The target was a Peptidase S24/S26A/S26B/S26C domain-containing protein from Eubacteriales.

Target sequence: MERTIEQQLAAGDRALSWTVGVSMEPLLHARKSTVVLEPPKGPLKRGDVVLYRRPAGEYVLHRIVKVLDGAYRIRGDNCYRSEKVPAGWVIGVMTGFYQDERDTYTSCDSPAYRKYVKTVPLRYTALWLRAFPGRVYRKLQRIVNRRRGEGI

Starting binder: MKEEKKIAKEILNYPDVKEAIKKAKSDSETTEILKEALKEKFGIEASAAYIQLGGDLVTVLDLPGGLIIGVRVYEDENGDPVPELLRVAKFPKR

The two are predicted to dock like this:
Amino acid sequence: MERTIEQQLAAGDRALSWTVGVSMEPLLHARKSTVVLEPPKGPLKRGDVVLYRRPAGEYVLHRIVKVLDGAYRIRGDNCYRSEKVPAGWVIGVMTGFYQDERDTYTSCDSPAYRKYVKTVPLRYTALWLRAFPGRVYRKLQRIVNRRRGEGI
Amino acid sequence: MKEEKKIAKEILNYPDVKEAIKKAKSDSETTEILKEALKEKFGIEASAAYIQLGGDLVTVLDLPGGLIIGVRVYEDENGDPVPELLRVAKFPKR
């Protein structure tokens, strides 16, 4: 009898997963990185990377940026938008990963990984600034619409 | 890990395993084929799980001794499922 990865983790077993998007760059590379997932044990904390499933069925592997009451504020390392995720949607926590095709395992307890995690807020700031020209453009567009009486 | 990687690669290259995967009608059936192949070819009992990611099946085989084998199954140009070794990982015993 074969299990889904959710059932595997719920049974207390480890799992491997594959990265297919760019939302966790530069840490995890699309279609190159694999991650080691374990069942969540006890309270999760800021900085943990979690696998969760939305009600529509999408699997998401992103980082907790704030612990809330019964929920988490979660964001991909390569994203500037965050999401509030109910704690009950979380099915696994990343404990380590292979970044690329090489067999170089990195534990989430390692000093190198912990140093990377400290840089994530700076990366968020850089992503926000990179999006800045589009934000200025939209602001100017609203001003033009207001002057013409078309802004609603 | 060379020996474990060799087993992982061999299981994917048996003609009967590849043919069974081509005929499989679900992700669960493909996952069971890989699990049963470990038992038949190597006498290894594993637990197995799967997840569908971006059009690919990922099968996880959890073997004795803390060994985990990840297999990616994708569709070729004919729509036929093709297995590929994704990762062999070894951890301390649980």
């Amino acid at each position: 009898m074969e299990r889904t990865i959710e059932q595997q983790l719920a049974a207390g077993d480890r799992a491997l997963s594959w990265t297919v998007g760019v939302s966790m760059e530069p840490l995890l590379h699309a279609r190159k990185s694999t991650v080691v997932l374990e069942p969540p044990k006890g309270p999760l904390k800021r900085g943990d990377v979690v696998l969760y499933r939305r009600p529509a069925g999408e699997y998401v592997l992103h980082r907790i940026v704030k612990v809330l009451d019964g929920a988490y504020r979660i964001r991909g390392d390569n994203c500037y938008r965050s999401e509030k995720v109910p704690a009950g949607w979380v099915i696994g926590v990343m404990t380590g990963f292979y970044q690329d095709e090489r067999d170089t395992y990195t534990s989430c307890d390692s000093p190198a990984y912990r140093k990377y995690v400290k840089t994530v807020p700076l990366r968020y700031t850089a992503l926000w600034l990179r999006a800045f020209p589009g934000r200025v453009y939209r602001k100017l567009q609203r001003i033009v619409n207001r002057r013409r009486g078309e802004g609603i | 890990m060379k020996e474990e990687k060799k087993i992982a690669k061999e299981i994917l290259n048996y003609p009967d395993v590849k043919e069974a995967i081509k005929k499989a009608k679900s992700d669960s059936e493909t996952t069971e084929i890989l699990k049963e192949a470990l038992k038949e070819k190597f006498g290894i009992e594993a637990s197995a799980a799967y997840i569908q990611l971006g059009g690919d099946l990922v099968t996880v085989l959890d073997l004795p001794g803390g060994l985990i084998i990840g297999v990616r199954v994708y569709e070729d140009e004919n729509g036929d499922p093709v297995p590929e070794l994704l990762r062999v990982a070894k951890f301390p015993k649980r």

All structures and binding effects described here were computed rather than measured, and experiments might show otherwise.

## Mutant 1: S47->Y

Binder S47, in strand 1, only grazed target Q8. The predicted result of S47->Y was a large loss of binding relative to the starting design, which remained the current lead. No reliable bound structure emerged, so poor accommodation of the bulky ring was only a possible explanation.

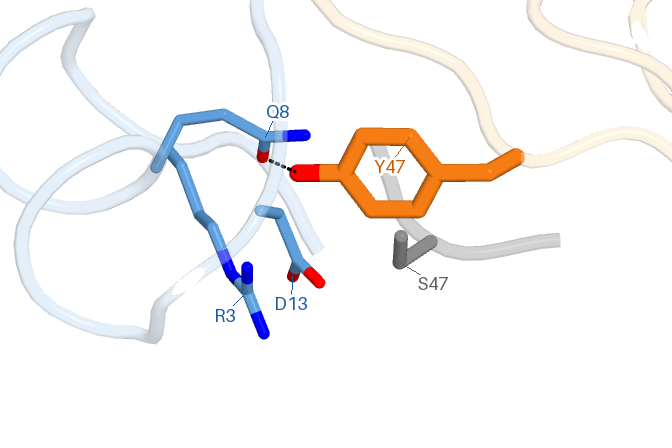
S47->Y near target R3, Q8 and D13, with the old side chain gray, the new one orange and target residues blue. Dashes in these pictures mark polar contacts in a single prediction; a bond that most other predictions lack is treated as absent in the text.

## Mutant 2: V58->Y

Binder V58, in strand 2, rested against target W18. The computed outcome of V58->Y was a large gain in binding, and this mutant became the current lead. Y58 retained W18 and also reached target V20 and R31, suggesting that the ring covered surface that valine could not. Nearby, binder L53, V60 and R72 gained packing against target Y59, W18 and R31, respectively. Binder D56 lost its salt bridge to target R31, and binder A49 drew away from target Q8.

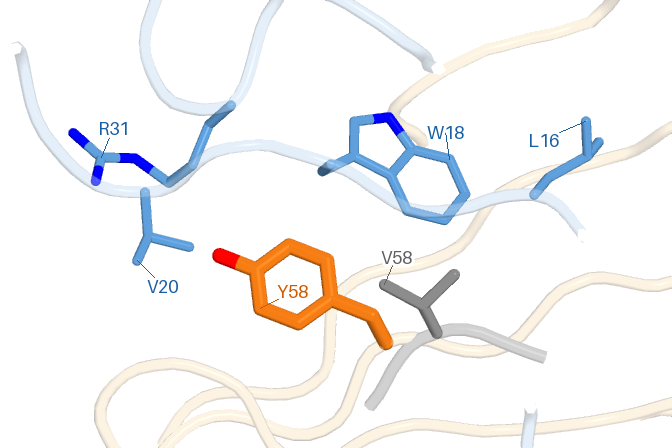
V58->Y with target L16, W18, V20 and R31.

## Mutant 3: L53->F and R94->K

Binder L53, in strand 1, contacted target W18, V20 and Y59, while the binder's terminal R94 lay against the like-charged target R14. Adding L53->F and R94->K was predicted to make binding much weaker, and neither was kept. F53 added target T19, and K94 traded R14 for a salt bridge with target E38. Binder A49 regained target Q8, but binder Y58 and F91 lost target R31 and Y98, respectively. Those losses may have mattered, although neither substitution could be singled out.

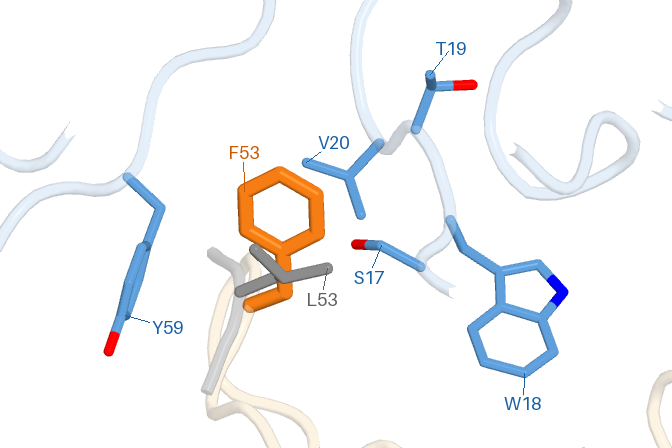
L53->F with target S17, W18, T19, V20 and Y59.

## Mutant 4: M1->N and R94->Q

At the binder's two ends, M1 brushed target D103 and R94 leaned on target R14. With M1->N and R94->Q, the binder was expected to grip the target far less well, and the current lead stood. The mutant could not be placed with confidence. Removing a like-charge pairing was evidently not enough to help in this combination.

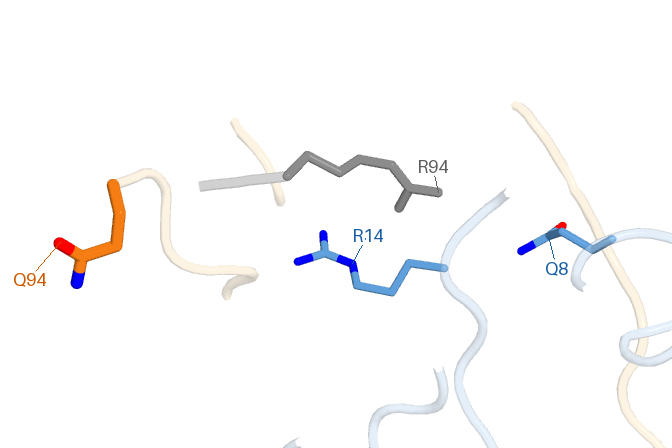
R94->Q overlaid on the current lead's pose, near target Q8 and R14.

## Mutant 5: A49->G

Binder A49, in strand 1, made only light contact with target R3, T4, I5 and Q8. When binding was modelled for A49->G, the result was a large loss, so alanine stayed. The bound arrangement was uncertain. Glycine may have loosened the strand beside binder Y50, whose backbone hydrogen-bonded to target R3 and I5.

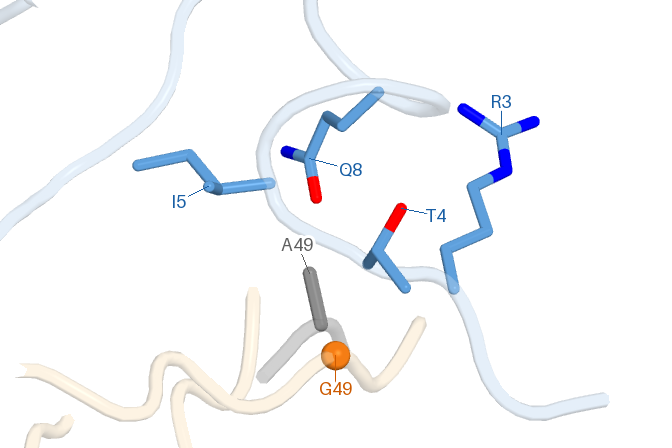
A49->G with target R3, T4, I5 and Q8.

## Mutant 6: G54->M

Binder G54, in the loop after strand 1, just reached target V20. The predicted outcome of G54->M was a large loss of binding, and the substitution was dropped. No dependable contacts could be assigned. The turn may have needed glycine's backbone freedom, or lacked room for a long side chain.

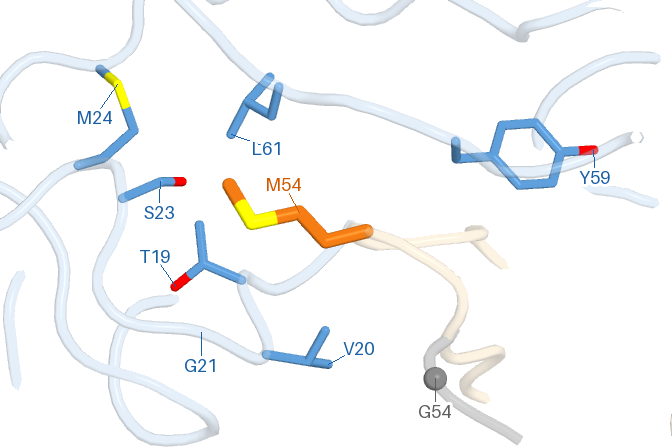
G54->M overlaid on the current lead's pose, near target T19, V20, G21, M24 and Y59.

## Mutant 7: A48->P and L53->F

In binder strand 1, A48 skimmed target E2, R3 and Q8, and L53 sat against target W18, V20 and Y59. Introducing A48->P and L53->F was expected to weaken binding greatly, leaving the current lead unchanged. No trustworthy complex was obtained. Proline, which lacks a backbone NH, could have disrupted strand pairing, but its effect was inseparable from that of F53.

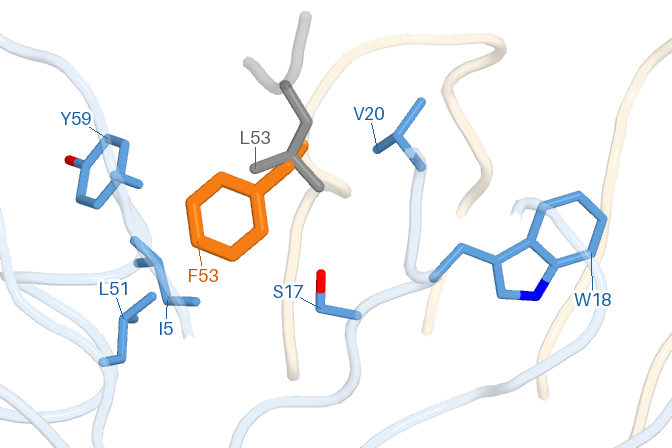
L53->F with target I5, S17, W18, V20, L51 and Y59.

## Mutant 8: R87->P

Binder R87, in strand 4, hydrogen-bonded to target T34 and the backbones of target K32, D100 and R102. It also packed against target T34 and Y98 and formed a salt bridge with target D103. With R87->P, the modelled grip on the target was far worse, and arginine was retained. The mutant's placement was unresolved, but proline probably both removed this polar network and distorted the strand.

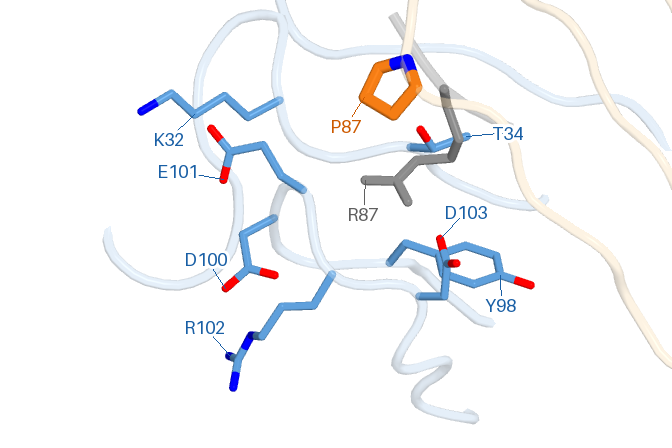
R87->P overlaid on the current lead's pose, near target K32, T34, Y98, D100, R102 and D103.

## Mutant 9: S28->D and V82->K

Binder S28, in helix 3, hydrogen-bonded to the backbone of target E2, whereas binder V82, in strand 4, had no consistent target contact. Binding computed for S28->D with V82->K fell far below that of the current lead, and both were discarded. No reliable pose was found. Aspartate may have repelled E2, though an effect of lysine on the binder's fold could not be excluded.

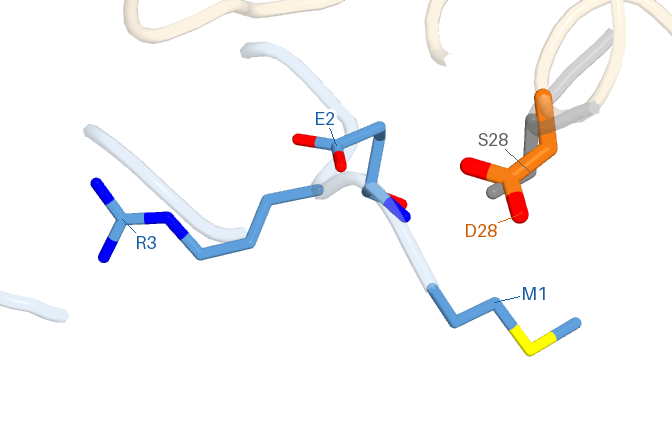
S28->D overlaid on the current lead's pose, near target M1, E2 and R3.

## Mutant 10: M1->V and Y58->P

Binder M1 lightly touched target D103, and binder Y58 covered target W18, V20 and R31. The outcome of M1->V with Y58->P was a large predicted loss of binding, and neither was carried forward. The complex was too uncertain to interpret. Losing the ring and placing proline in strand 2 seemed the likelier cause, but this was not isolated.

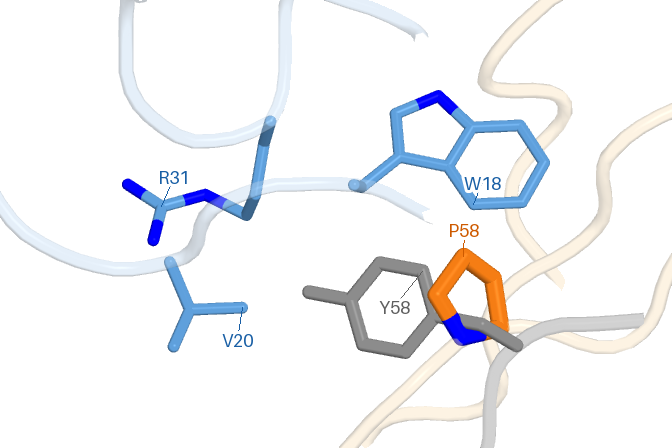
Y58->P overlaid on the current lead's pose, near target W18, V20 and R31.

## Mutant 11: L86->F

Binder L86, in strand 4, lay against target W18. Adding L86->F was predicted to make binding much weaker, so leucine remained. The mutant had no well-defined position on the target. A larger, rigid ring may not have fitted around W18, which binder L53, Y58 and V60 already contacted.

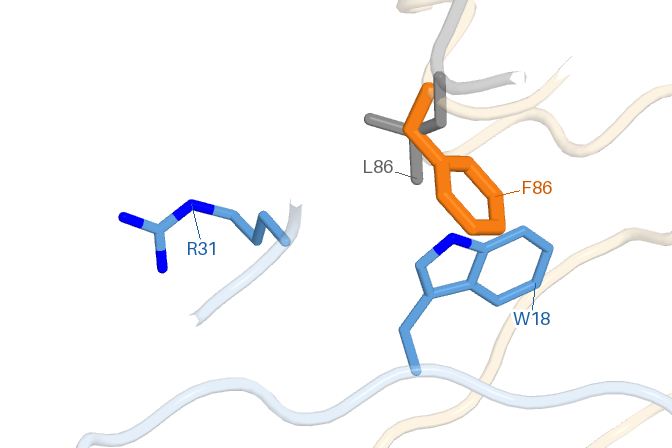
L86->F overlaid on the current lead's pose, near target W18 and R31.

## Mutant 12: K35->R

Binder K35, in helix 3, packed against target E2 and formed a salt bridge with it. With K35->R, the binder was predicted to grip the target better and became the current lead. R35 preserved both interactions, while binder F91 lost contact with target Y98. The contacts did not explain the gain, although arginine's broad guanidinium group may have paired better with the carboxylate.

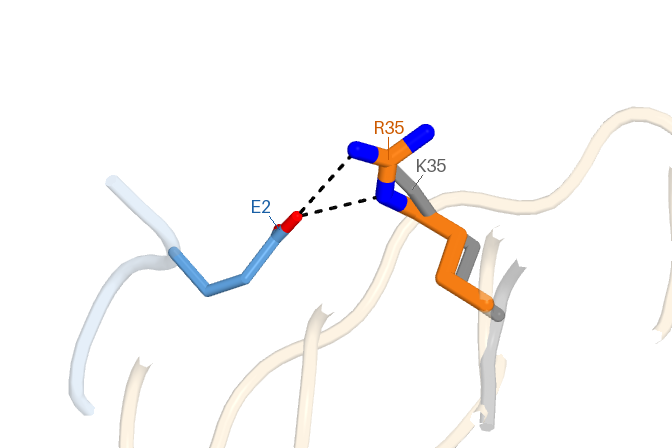
K35->R with target E2.

## Mutant 13: F91->L

Binder F91, in the C-terminal loop, contacted target R14, L16 and V36. Binding modelled for F91->L showed a gain over the current lead, which this mutant replaced. L91 kept R14 and L16 and exchanged V36 for target Y98. The smaller side chain may have settled more easily into this largely nonpolar patch.

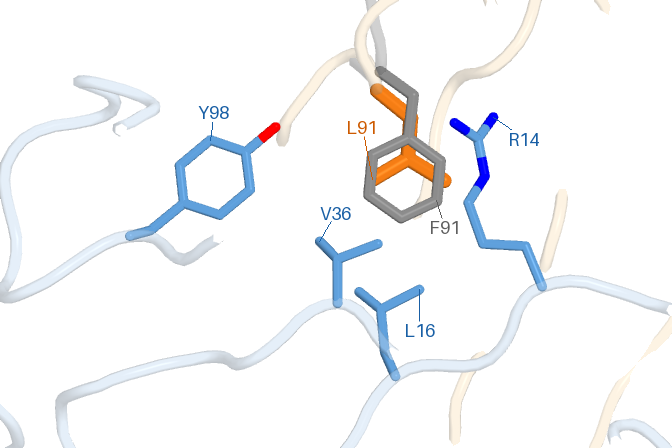
F91->L with target R14, L16, V36 and Y98.

## Mutant 14: E32->R and D62->F

Binder E32, in helix 3, sat against the similarly negative target E2, and binder D62, in strand 2, had no persistent target contact. The computed outcome of E32->R with D62->F was a gain in binding, and both entered the current lead.

R32 still contacted E2, without the charge conflict but also without a salt bridge, and F62 packed against target Q8 and L16. Binder A48 gained a backbone hydrogen bond with target R3, binder A49 met target Q8, and binder R94 bonded to the backbone of target G12. Binder S28 lost its bond to E2. Charge relief, added packing or both could have accounted for the gain.

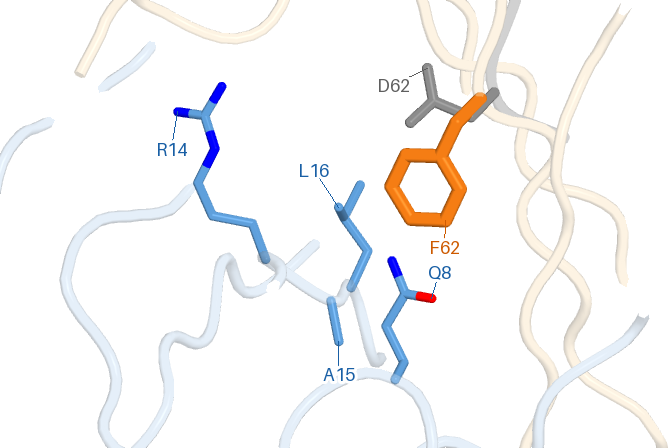
D62->F with target Q8, R14, A15 and L16.

## Mutant 15: F62->I and R94->K

Binder F62 rested on target Q8 and L16, while binder R94 contacted target R14 and the backbone of target G12. Adding F62->I and R94->K was expected to weaken binding, and the pair was not adopted. I62 merely grazed Q8, and binder A49 lost its packing there. K94 kept R14 and formed a salt bridge with target E38, but gave up the G12 bond and approached the positive target K41. Either substitution could have been responsible.

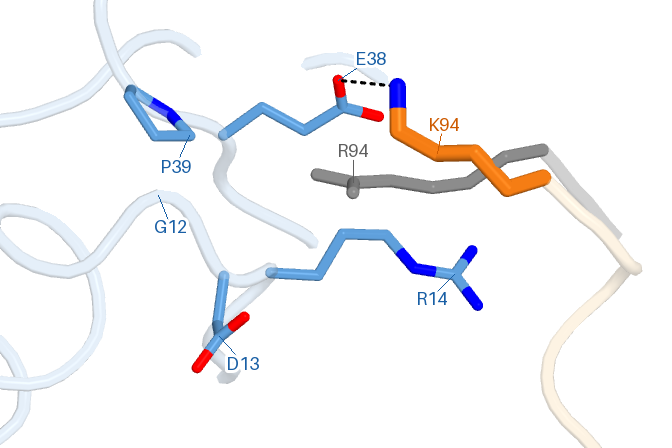
R94->K with target G12, D13, R14, E38 and P39.

## Mutant 16: G70->I

Binder G70, in strand 3, made marginal contact with target W18. With G70->I, the predicted grip on the target was about the same, and the current lead was retained. I70 reached target T34, and binder L91 gained target V36. However, binder Y58 and R72 lost target R31, and binder V60 lost W18, so the packing changes may have cancelled out.

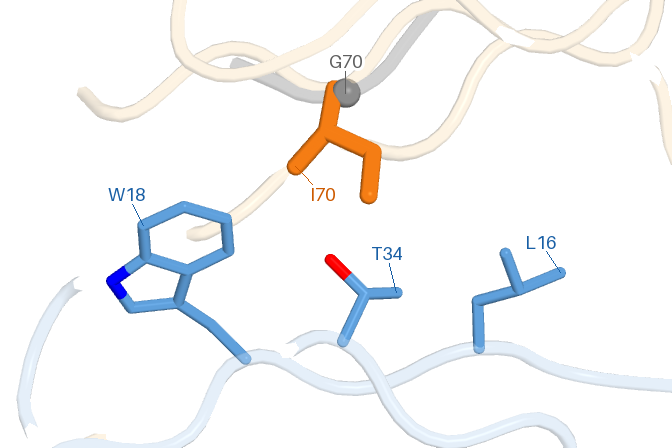
G70->I with target L16, W18 and T34.

## Final design and target preferences

The best design carried V58->Y, K35->R, F91->L, E32->R and D62->F, and was predicted to bind far better than the starting binder, with a confidently modelled interface.

Final binder: MKEEKKIAKEILNYPDVKEAIKKAKSDSETTRILREALKEKFGIEASAAYIQLGGDLYTVLFLPGGLIIGVRVYEDENGDPVPELLRVAKLPKR

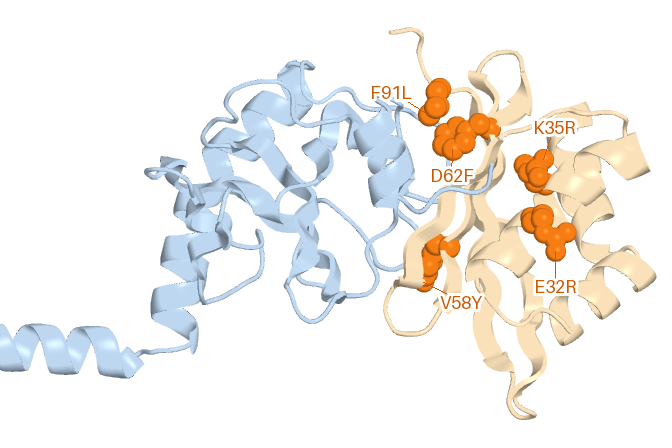
The final complex, with the target pale blue, the binder pale orange and side chains that differ from the start as orange spheres.

The predictions favored a binder whose strand 1 paired with the backbone of target R3 and I5 through A48 and Y50, and whose sheet covered target L16, W18 and V20 with largely nonpolar side chains. On the binder, tyrosine was preferred at position 58 and leucine at 86 and 91, with L53, V60 and F62 extending the packing. Binder R87 supplied the polar network around target T34 and D103, and arginine at binder position 35 suited the acidic target E2. Binder R32 and F62 were favored as a pair.

The predictions disfavored tyrosine at binder position 47, glycine at 49, methionine at 54 and phenylalanine at 86, as well as every mutant with a new proline in an interface strand. Mutants that introduced binder F53 or D28, or replaced binder R94, also fared worse, although each carried a second substitution.